# Side-chain changes in a minibinder against a Motiliproteus cupredoxin domain

The surface covered by the binder was a stretch of strands and connecting loops, mixing hydrophobic side chains with glycines, histidines and acidic residues. It belonged to the target, a cupredoxin domain-containing protein from Motiliproteus. All structures and binding changes described here were calculated, and none was measured.

Target sequence: MGVKAGLTGLVLGLNLAVTGPVYAEAGHDDPTITWMPANIDWKKAETISILLEDNLFTPDDVVLTAGKPYKLVLTNVSDRHEHDLVDLAFFHSVVFQKLIIGGVEIDTPHAHSLLLEPNTSANLYLVPVKTGEYEVYCSVEGHRDDGMEGFFTIEAAE

Starting minibinder, 63 residues: QEEVPYNLVKVQKKVDDDDVTFDFVTENSSGEKLQFSAKVPKTQGTLRVRQLDIFGEEFLVEV

Co-folded model of the target and the binder:
Amino acid sequence: MGVKAGLTGLVLGLNLAVTGPVYAEAGHDDPTITWMPANIDWKKAETISILLEDNLFTPDDVVLTAGKPYKLVLTNVSDRHEHDLVDLAFFHSVVFQKLIIGGVEIDTPHAHSLLLEPNTSANLYLVPVKTGEYEVYCSVEGHRDDGMEGFFTIEAAE
Amino acid sequence: QEEVPYNLVKVQKKVDDDDVTFDFVTENSSGEKLQFSAKVPKTQGTLRVRQLDIFGEEFLVEV
């Protein structure tokens, strides 16, 4: 069972206007904000596909740009093992528009970890908001020790 | 390639020291089930989950 990567069908964007101040300017600021920027065209979001394998992430080195919308597609391709994606610092550095997991859509601006059973996928619609280098890992017993870790880097926009 | 629509069958909510863990079971029309978990900040409170009804219309469930 596979996830159709690259299908960026019309996402009726949740255009929740940020009720607080919105300070972002196109391509010139690196704001530390906790709100979703307005008027995001999710059809133009860059898709990054990450496979959760036994026992590694592929790719294990991901670069994101602050302020840009992304669709992160996580696919647990194992037939045998559950796998998760963990790092509080990374999850606090992004704001989710939505998560599509196990065939359902979940509206939450933040998460701490996501655990996928075998053959389960997740589509994460997010905007990175805090620059930095983040080490992510799988917390299932023994998996990190086997090398199931990676680096997500959020770079400043230019 | 495209996933068959799934409905939320069960959700369990567990509050820990740092997180709220939501455990989900979803099921398609053929009875196939998926399970997954999300941990969210304690300040999140509830989650909104969108599903399809028998007419293909979206509806929102708060858990």

Each mutant was compared with the parent sequence, the best binder design up to that point. The starting design could not be placed reliably on the target.

## The third strand and its surroundings

Valine 40 to tyrosine, in the third strand, with glutamine 44 to isoleucine, in the following loop, gave a predicted gain. A defined complex emerged, with Tyr40 against target Leu99, Thr108 and Ala111, and Ile44 grazing target Thr108 and His110. Added nonpolar surface at either position may have helped. This became the parent sequence.

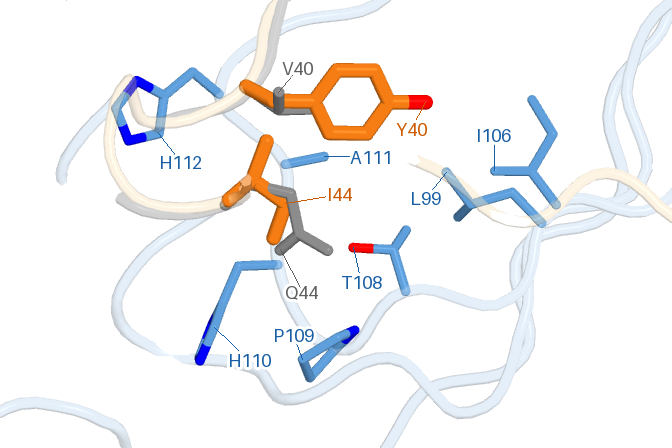
Valine 40 to tyrosine and glutamine 44 to isoleucine near target Leu99, Thr108 and His110, with old side chains gray, new ones orange and target residues blue. Here and below, any dashes link polar atoms that lie close in one sampled model; the text goes by what most predictions agree on, which may be fewer bonds.

Changing phenylalanine 36 to valine and leucine 47 to lysine brought a large predicted loss. Phe36 had covered target Ile101, Gly102, Val104 and Ile106, and Leu47, in the fourth strand, had also met Ile106. Shrinking one and charging the other probably spoiled this hydrophobic patch, and the pose became uncertain.

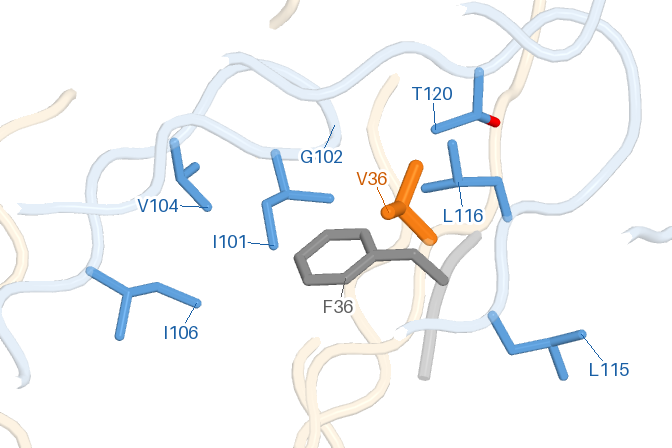
Phenylalanine 36 to valine, overlaid on the parent pose, by target Ile101, Val104 and Ile106.

Tyrosine 40 to serine with proline 41 to tyrosine was strongly disfavored by the calculation. No reliable complex remained. Serine offered little to replace the Tyr40 contacts, while a bulky ring may not have fitted where Pro41 had rested against target His110 and His112.

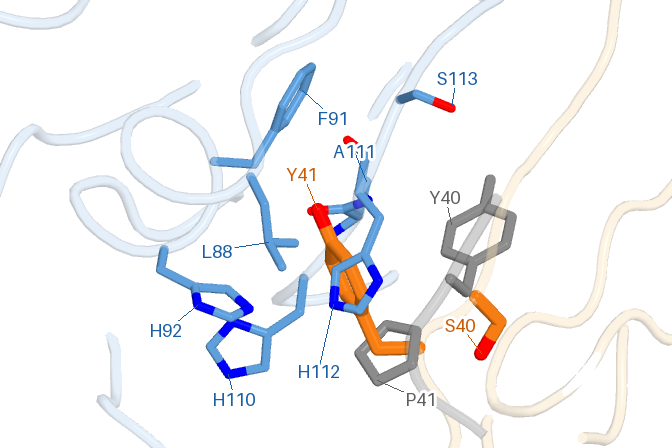
Tyrosine 40 to serine and proline 41 to tyrosine, overlaid on the parent pose, near target His110 and His112.

The mutant carrying phenylalanine 36 to glutamine and tyrosine 40 to aspartate showed a large predicted loss. Both aromatic rings gave way to polar groups that are costly to bury against leucine or isoleucine, a plausible reason why placement became unreliable.

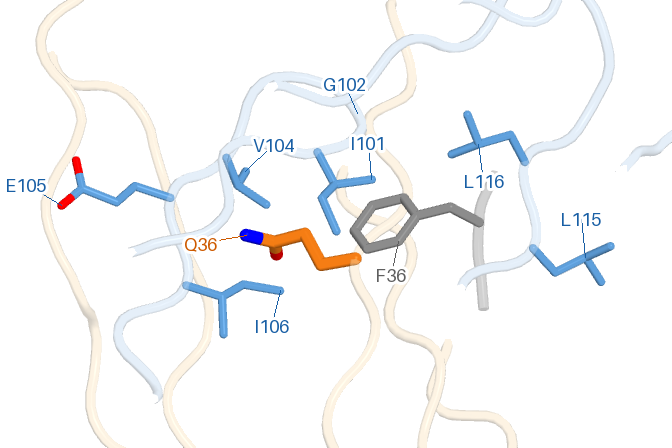
Phenylalanine 36 to glutamine, overlaid on the parent pose, by target Ile101 and Ile106.

Glutamate 2 to histidine with tyrosine 40 to histidine was disfavored by the calculation. The binding mode became unclear. Glu2, in the opening loop, had made no lasting target contact, so suspicion fell on the more polar ring at position 40, where tyrosine had met target Leu99.

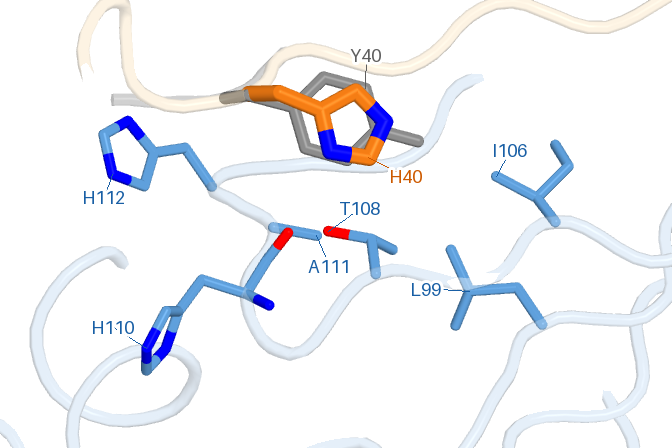
Tyrosine 40 to histidine near target Leu99, Thr108 and Ala111.

## Around target Gly102 to Asp107

Valine 4 to lysine and valine 49 to lysine together produced a large predicted loss. Val4 had only brushed target Gly103, but Val49, in the fourth strand, had lain against target Val104. A charge in that nonpolar contact was the likelier reason no dependable pose emerged.

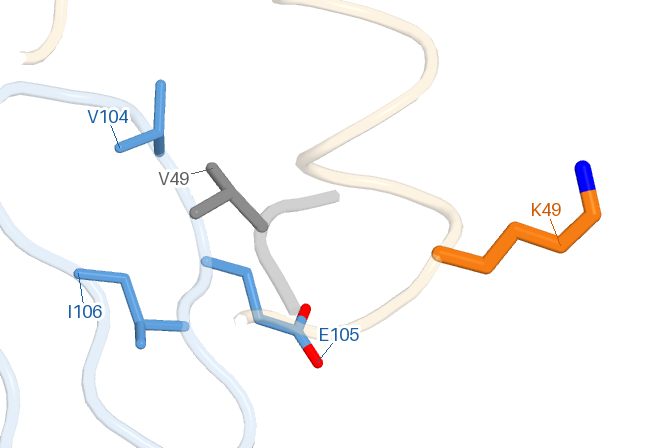
Valine 49 to lysine, overlaid on the parent pose, by target Val104 and Ile106.

Leucine 8 to lysine with leucine 34 to lysine led to a predicted loss. Leu8, in the first strand, had skimmed target Val104, and Leu34, in the third, had met target Gly102. Either new charge could have unsettled the complex, which was no longer well defined.

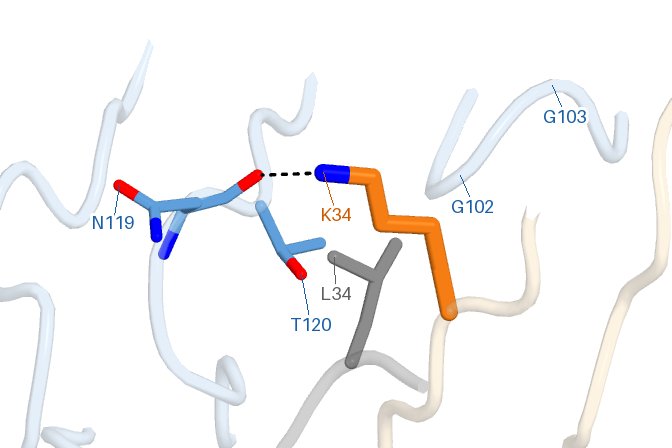
Leucine 34 to lysine near target Gly102, Asn119 and Thr120.

Combining leucine 34 to methionine with arginine 50 to glutamate was heavily disfavored by the calculation. Arg50, in the fourth strand, had paired its backbone with target Glu105 and formed salt bridges to Glu105 and Asp107. Repulsion from these acids seemed a better explanation for the uncertain pose than the conservative methionine.

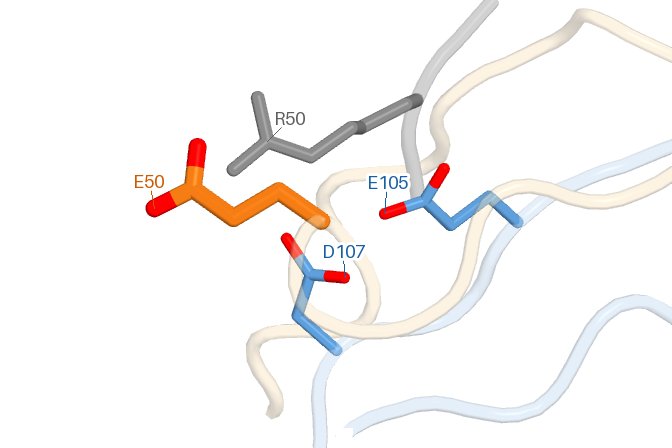
Arginine 50 to glutamate, overlaid on the parent pose, facing target Glu105 and Asp107.

## Along the target strand from His112

Aspartate 19 to arginine with proline 41 to alanine resulted in a large predicted loss. Asp19, in the second strand, had hydrogen-bonded to target His112, which Pro41 also touched. Losing the acceptor, the rigid proline ring or both may have left the binder without a settled position.

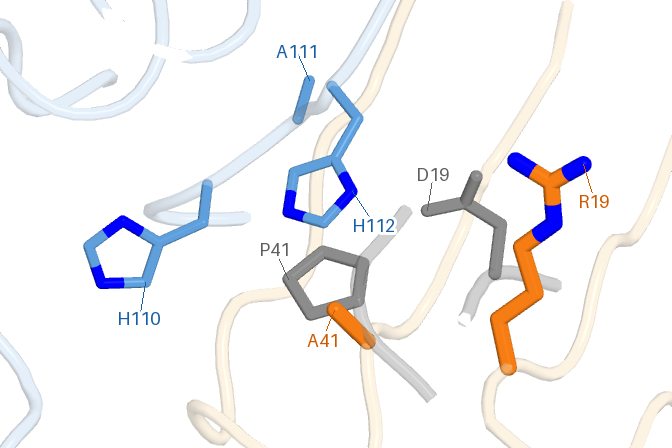
Aspartate 19 to arginine and proline 41 to alanine, overlaid on the parent pose, by target His110 and His112.

Leucine 34 to lysine, now with alanine 38 to leucine, was favored by the calculation. Lys34 still met target Gly102, reached Thr120 and hydrogen-bonded to the Asn119 backbone. Ala38 had scarcely reached target Ser113 and Leu114, whereas Leu38 nestled against Ile101, Ile106 and Leu114, apparently filling hydrophobic space. Some contacts lapsed, including binder Leu47 with target Ile106. Lys34 was evidently acceptable here, hinting that Lys8 had caused the earlier loss. Both mutations entered the parent sequence.

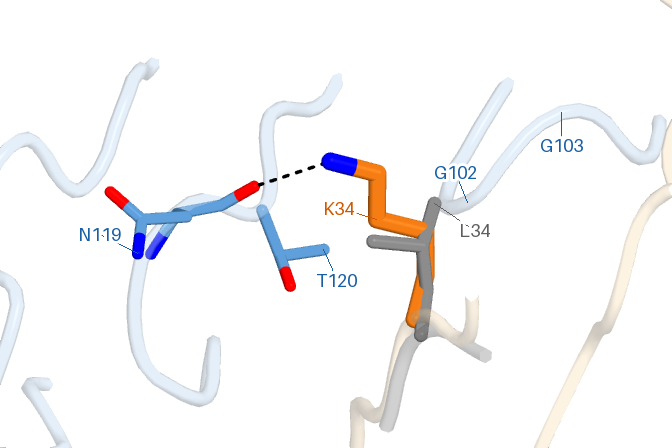
Leucine 34 to lysine beside target Gly102, Asn119 and Thr120.

Phenylalanine 36 to methionine with glutamine 51 to arginine caused a large predicted loss. Gln51 had made only glancing contact with target Val104. Flexible methionine may have been a poor substitute for the flat ring over target Ile101 and Ile106, although the arginine could also have blurred the pose.

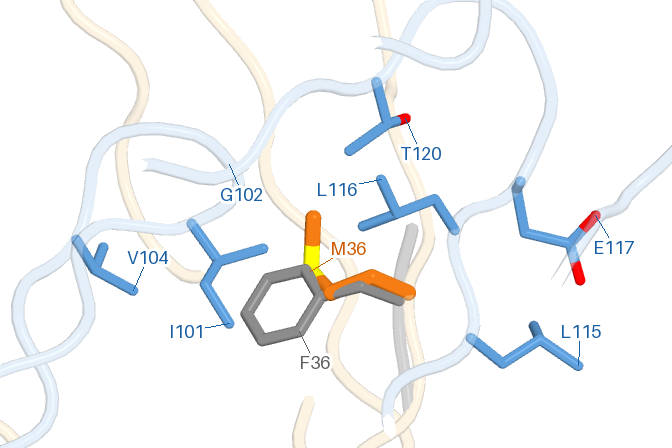
Phenylalanine 36 to methionine, overlaid on the parent pose, near target Ile101 and Gly102.

The pairing of phenylalanine 36 to tyrosine and leucine 38 to isoleucine was sharply disfavored by the calculation. A complex persisted, but neither residue now reached target Ile106. Tyr36 met target Ile101, Gly102 and Thr120, while Ile38 met Ala111 and Leu114. Binder Thr26 lost its hydrogen bond to the target Gly102 backbone. The added hydroxyl or altered branching apparently shifted the fit.

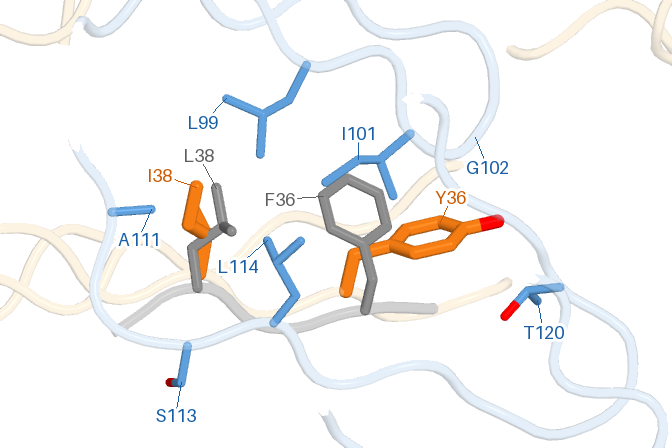
Phenylalanine 36 to tyrosine and leucine 38 to isoleucine among target Ile101, Ala111 and Leu114.

Tyrosine 6 to leucine with glutamine 35 to asparagine yielded a large predicted loss. Tyr6, in the opening loop, had covered target Gly102 and Gly103, where exposed backbone can suit a flat ring. Gln35 had lain along target Glu117, with backbone hydrogen bonds to Glu117 and Thr120. Either smaller side chain might account for the ill-defined complex.

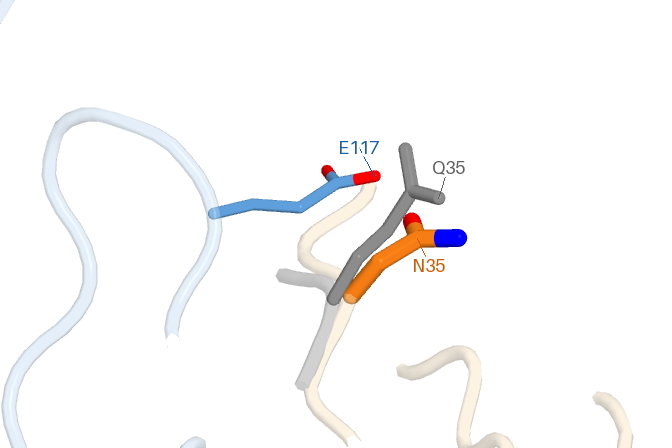
Glutamine 35 to asparagine beside target Glu117.

## The rim and the target loop from Thr108

Proline 5 to leucine, in the opening loop, with leucine 52 to tyrosine, in the fourth strand, returned a predicted gain. Neither position contacted the target consistently, before or after. Binder Phe36 newly touched target Thr120, but the contacts did not really explain the result. Both mutations were carried forward.

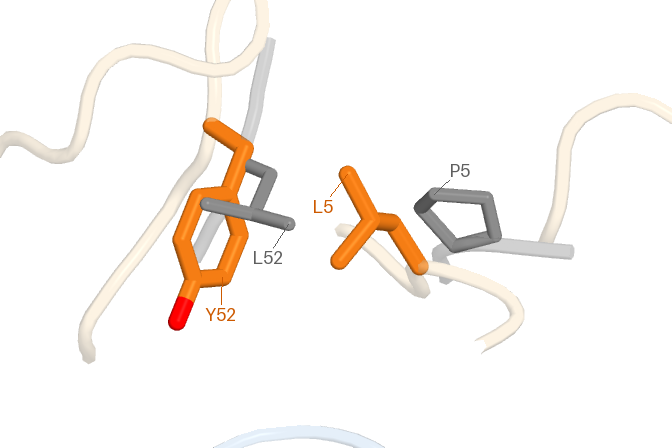
Proline 5 to leucine and leucine 52 to tyrosine, with no target residue close by.

Leucine 8 to isoleucine with tyrosine 40 to valine gave a large predicted gain. Position 8 still grazed target Val104. Tyr40 had pressed against target Thr108, His110 and Ala111; the restored valine touched these and His112 only lightly. Binder Asp19, Phe36 and Pro41 regained target His112, Ile106 and His110 respectively, though binder Arg48 lost a salt bridge to target Asp107 and binder Leu38 left target Leu114. A smaller but still nonpolar residue 40 may have let the binder settle better, and both new residues also suit strands. This became the parent sequence.

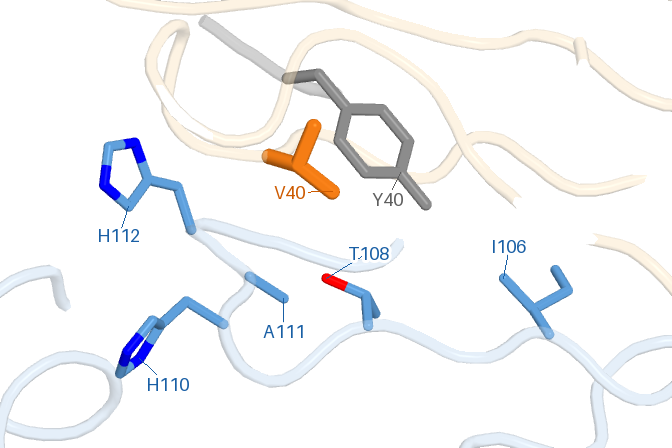
Tyrosine 40 to valine near target Thr108, His110 and Ala111.

Aspartate 19 to serine with threonine 43 to serine left predicted binding about unchanged. Ser19 kept the hydrogen bond to target His112, suggesting that negative charge was unnecessary there. Loop residue 43, previously without a stable contact, brushed target Asp30, Thr32 and Ile33. Neither mutation was kept.

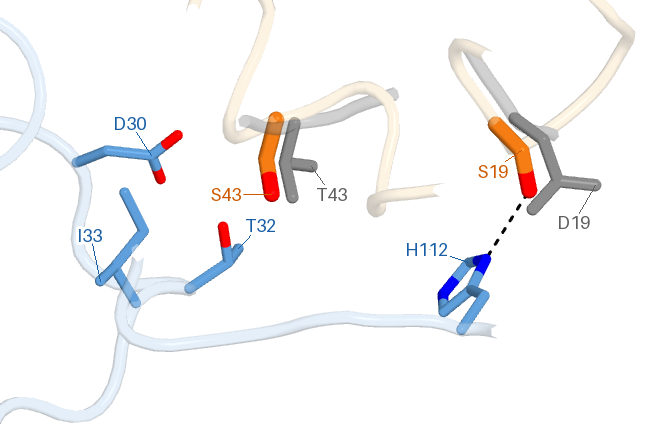
Aspartate 19 to serine and threonine 43 to serine near target His112, Asp30, Thr32 and Ile33.

Isoleucine 44 to valine with valine 49 to leucine was disfavored by the calculation. The shorter residue 44 traded packing against target Pro109 for faint contact with Thr108 and His110. Leu49 retained target Ile106 but lost Val104, and binder Phe24 and Phe36 lost target Ile106 and Val104 respectively. Shape seemed to matter as well as hydrophobicity.

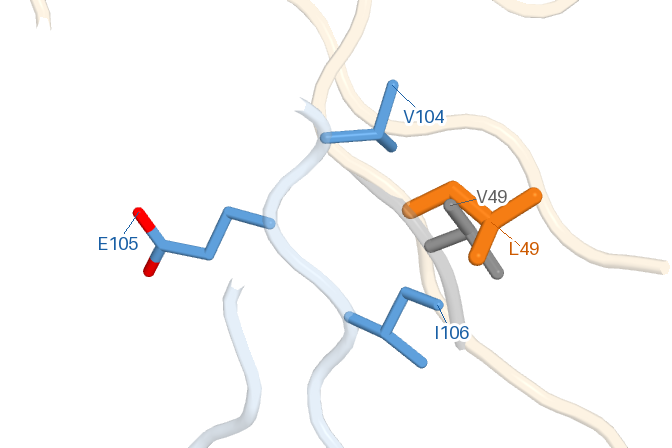
Valine 49 to leucine by target Val104 and Ile106.

Threonine 43 to serine, this time with glutamate 57 to glycine in the fifth strand, was essentially neutral in the calculation. Neither position engaged the target persistently in either design, and the parent sequence stayed.

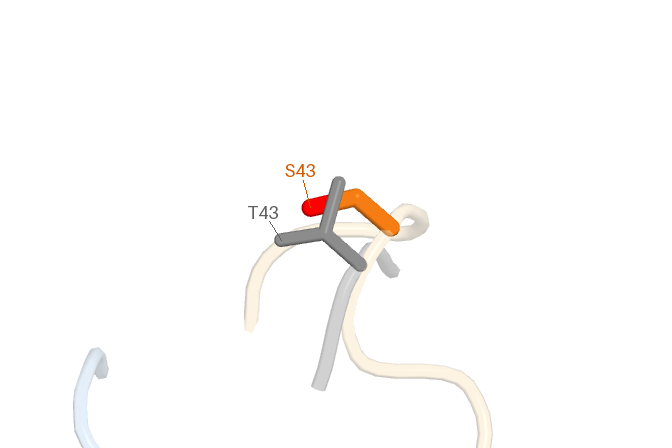
Threonine 43 to serine, with no target residue nearby.

Glutamine 1 to serine with glutamine 12 to glutamate made little predicted difference. Both positions, at the terminus and in the first strand, lacked lasting target contacts. Binder Arg50 regained a salt bridge to target Asp107 without evident benefit, and the mutant was not retained.

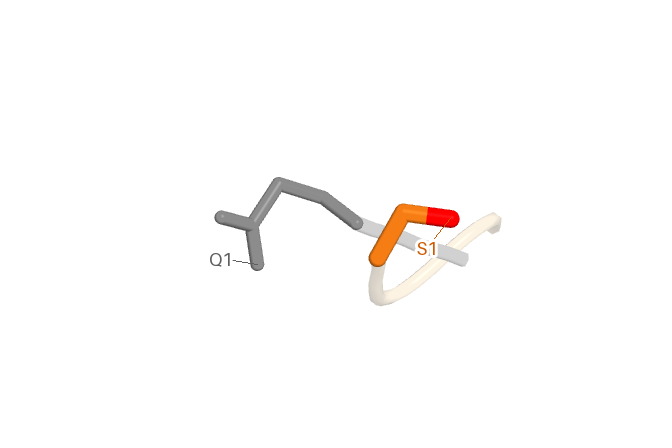
Glutamine 1 to serine, with no target residue in range.

## The interface as a whole

The best design came from the mutant combining leucine 8 to isoleucine and tyrosine 40 to valine. It had a confidently modelled interface and a large predicted gain over the start, from which it differed by Leu5, Ile8, Lys34, Leu38, Ile44 and Tyr52.

Final sequence: QEEVLYNIVKVQKKVDDDDVTFDFVTENSSGEKKQFSLKVPKTIGTLRVRQYDIFGEEFLVEV

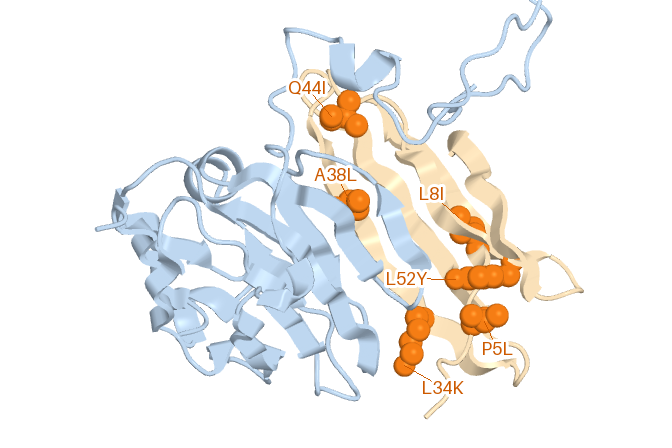
The final complex, with the target pale blue, the binder pale orange and side chains differing from the start as orange spheres.

The predictions favored a binder that paired with the target backbone along two strands: binder Gln35, Ser37 and Lys39 with target Glu117, Leu115, Ser113 and His112, and binder Arg48 and Arg50 with target Asp107 and Glu105. Between these, binder Phe36, Leu38 and Val49, supported by Phe24 and Leu47, covered target Leu99, Ile101, Val104, Ile106 and Leu116 with hydrophobic side chains.

Around that core, the calculations favored binder Arg50 facing the target's acids, Tyr6 over its glycine loop, Lys34 reaching its Asn119 backbone and a small hydrogen-bonding residue 19 at its His112. Binder Pro41, Ile44 and a compact, nonpolar residue 40 suited the target loop from Thr108 to Ala111.

Because mutations came in pairs, individual assignments remained inferences. The predictions argued against replacing binder Phe36 or Pro41, putting polar residues at 40, placing lysine at 8, 47 or 49, or reversing the charge at 50. Even conservative swaps in the hydrophobic core accompanied predicted losses.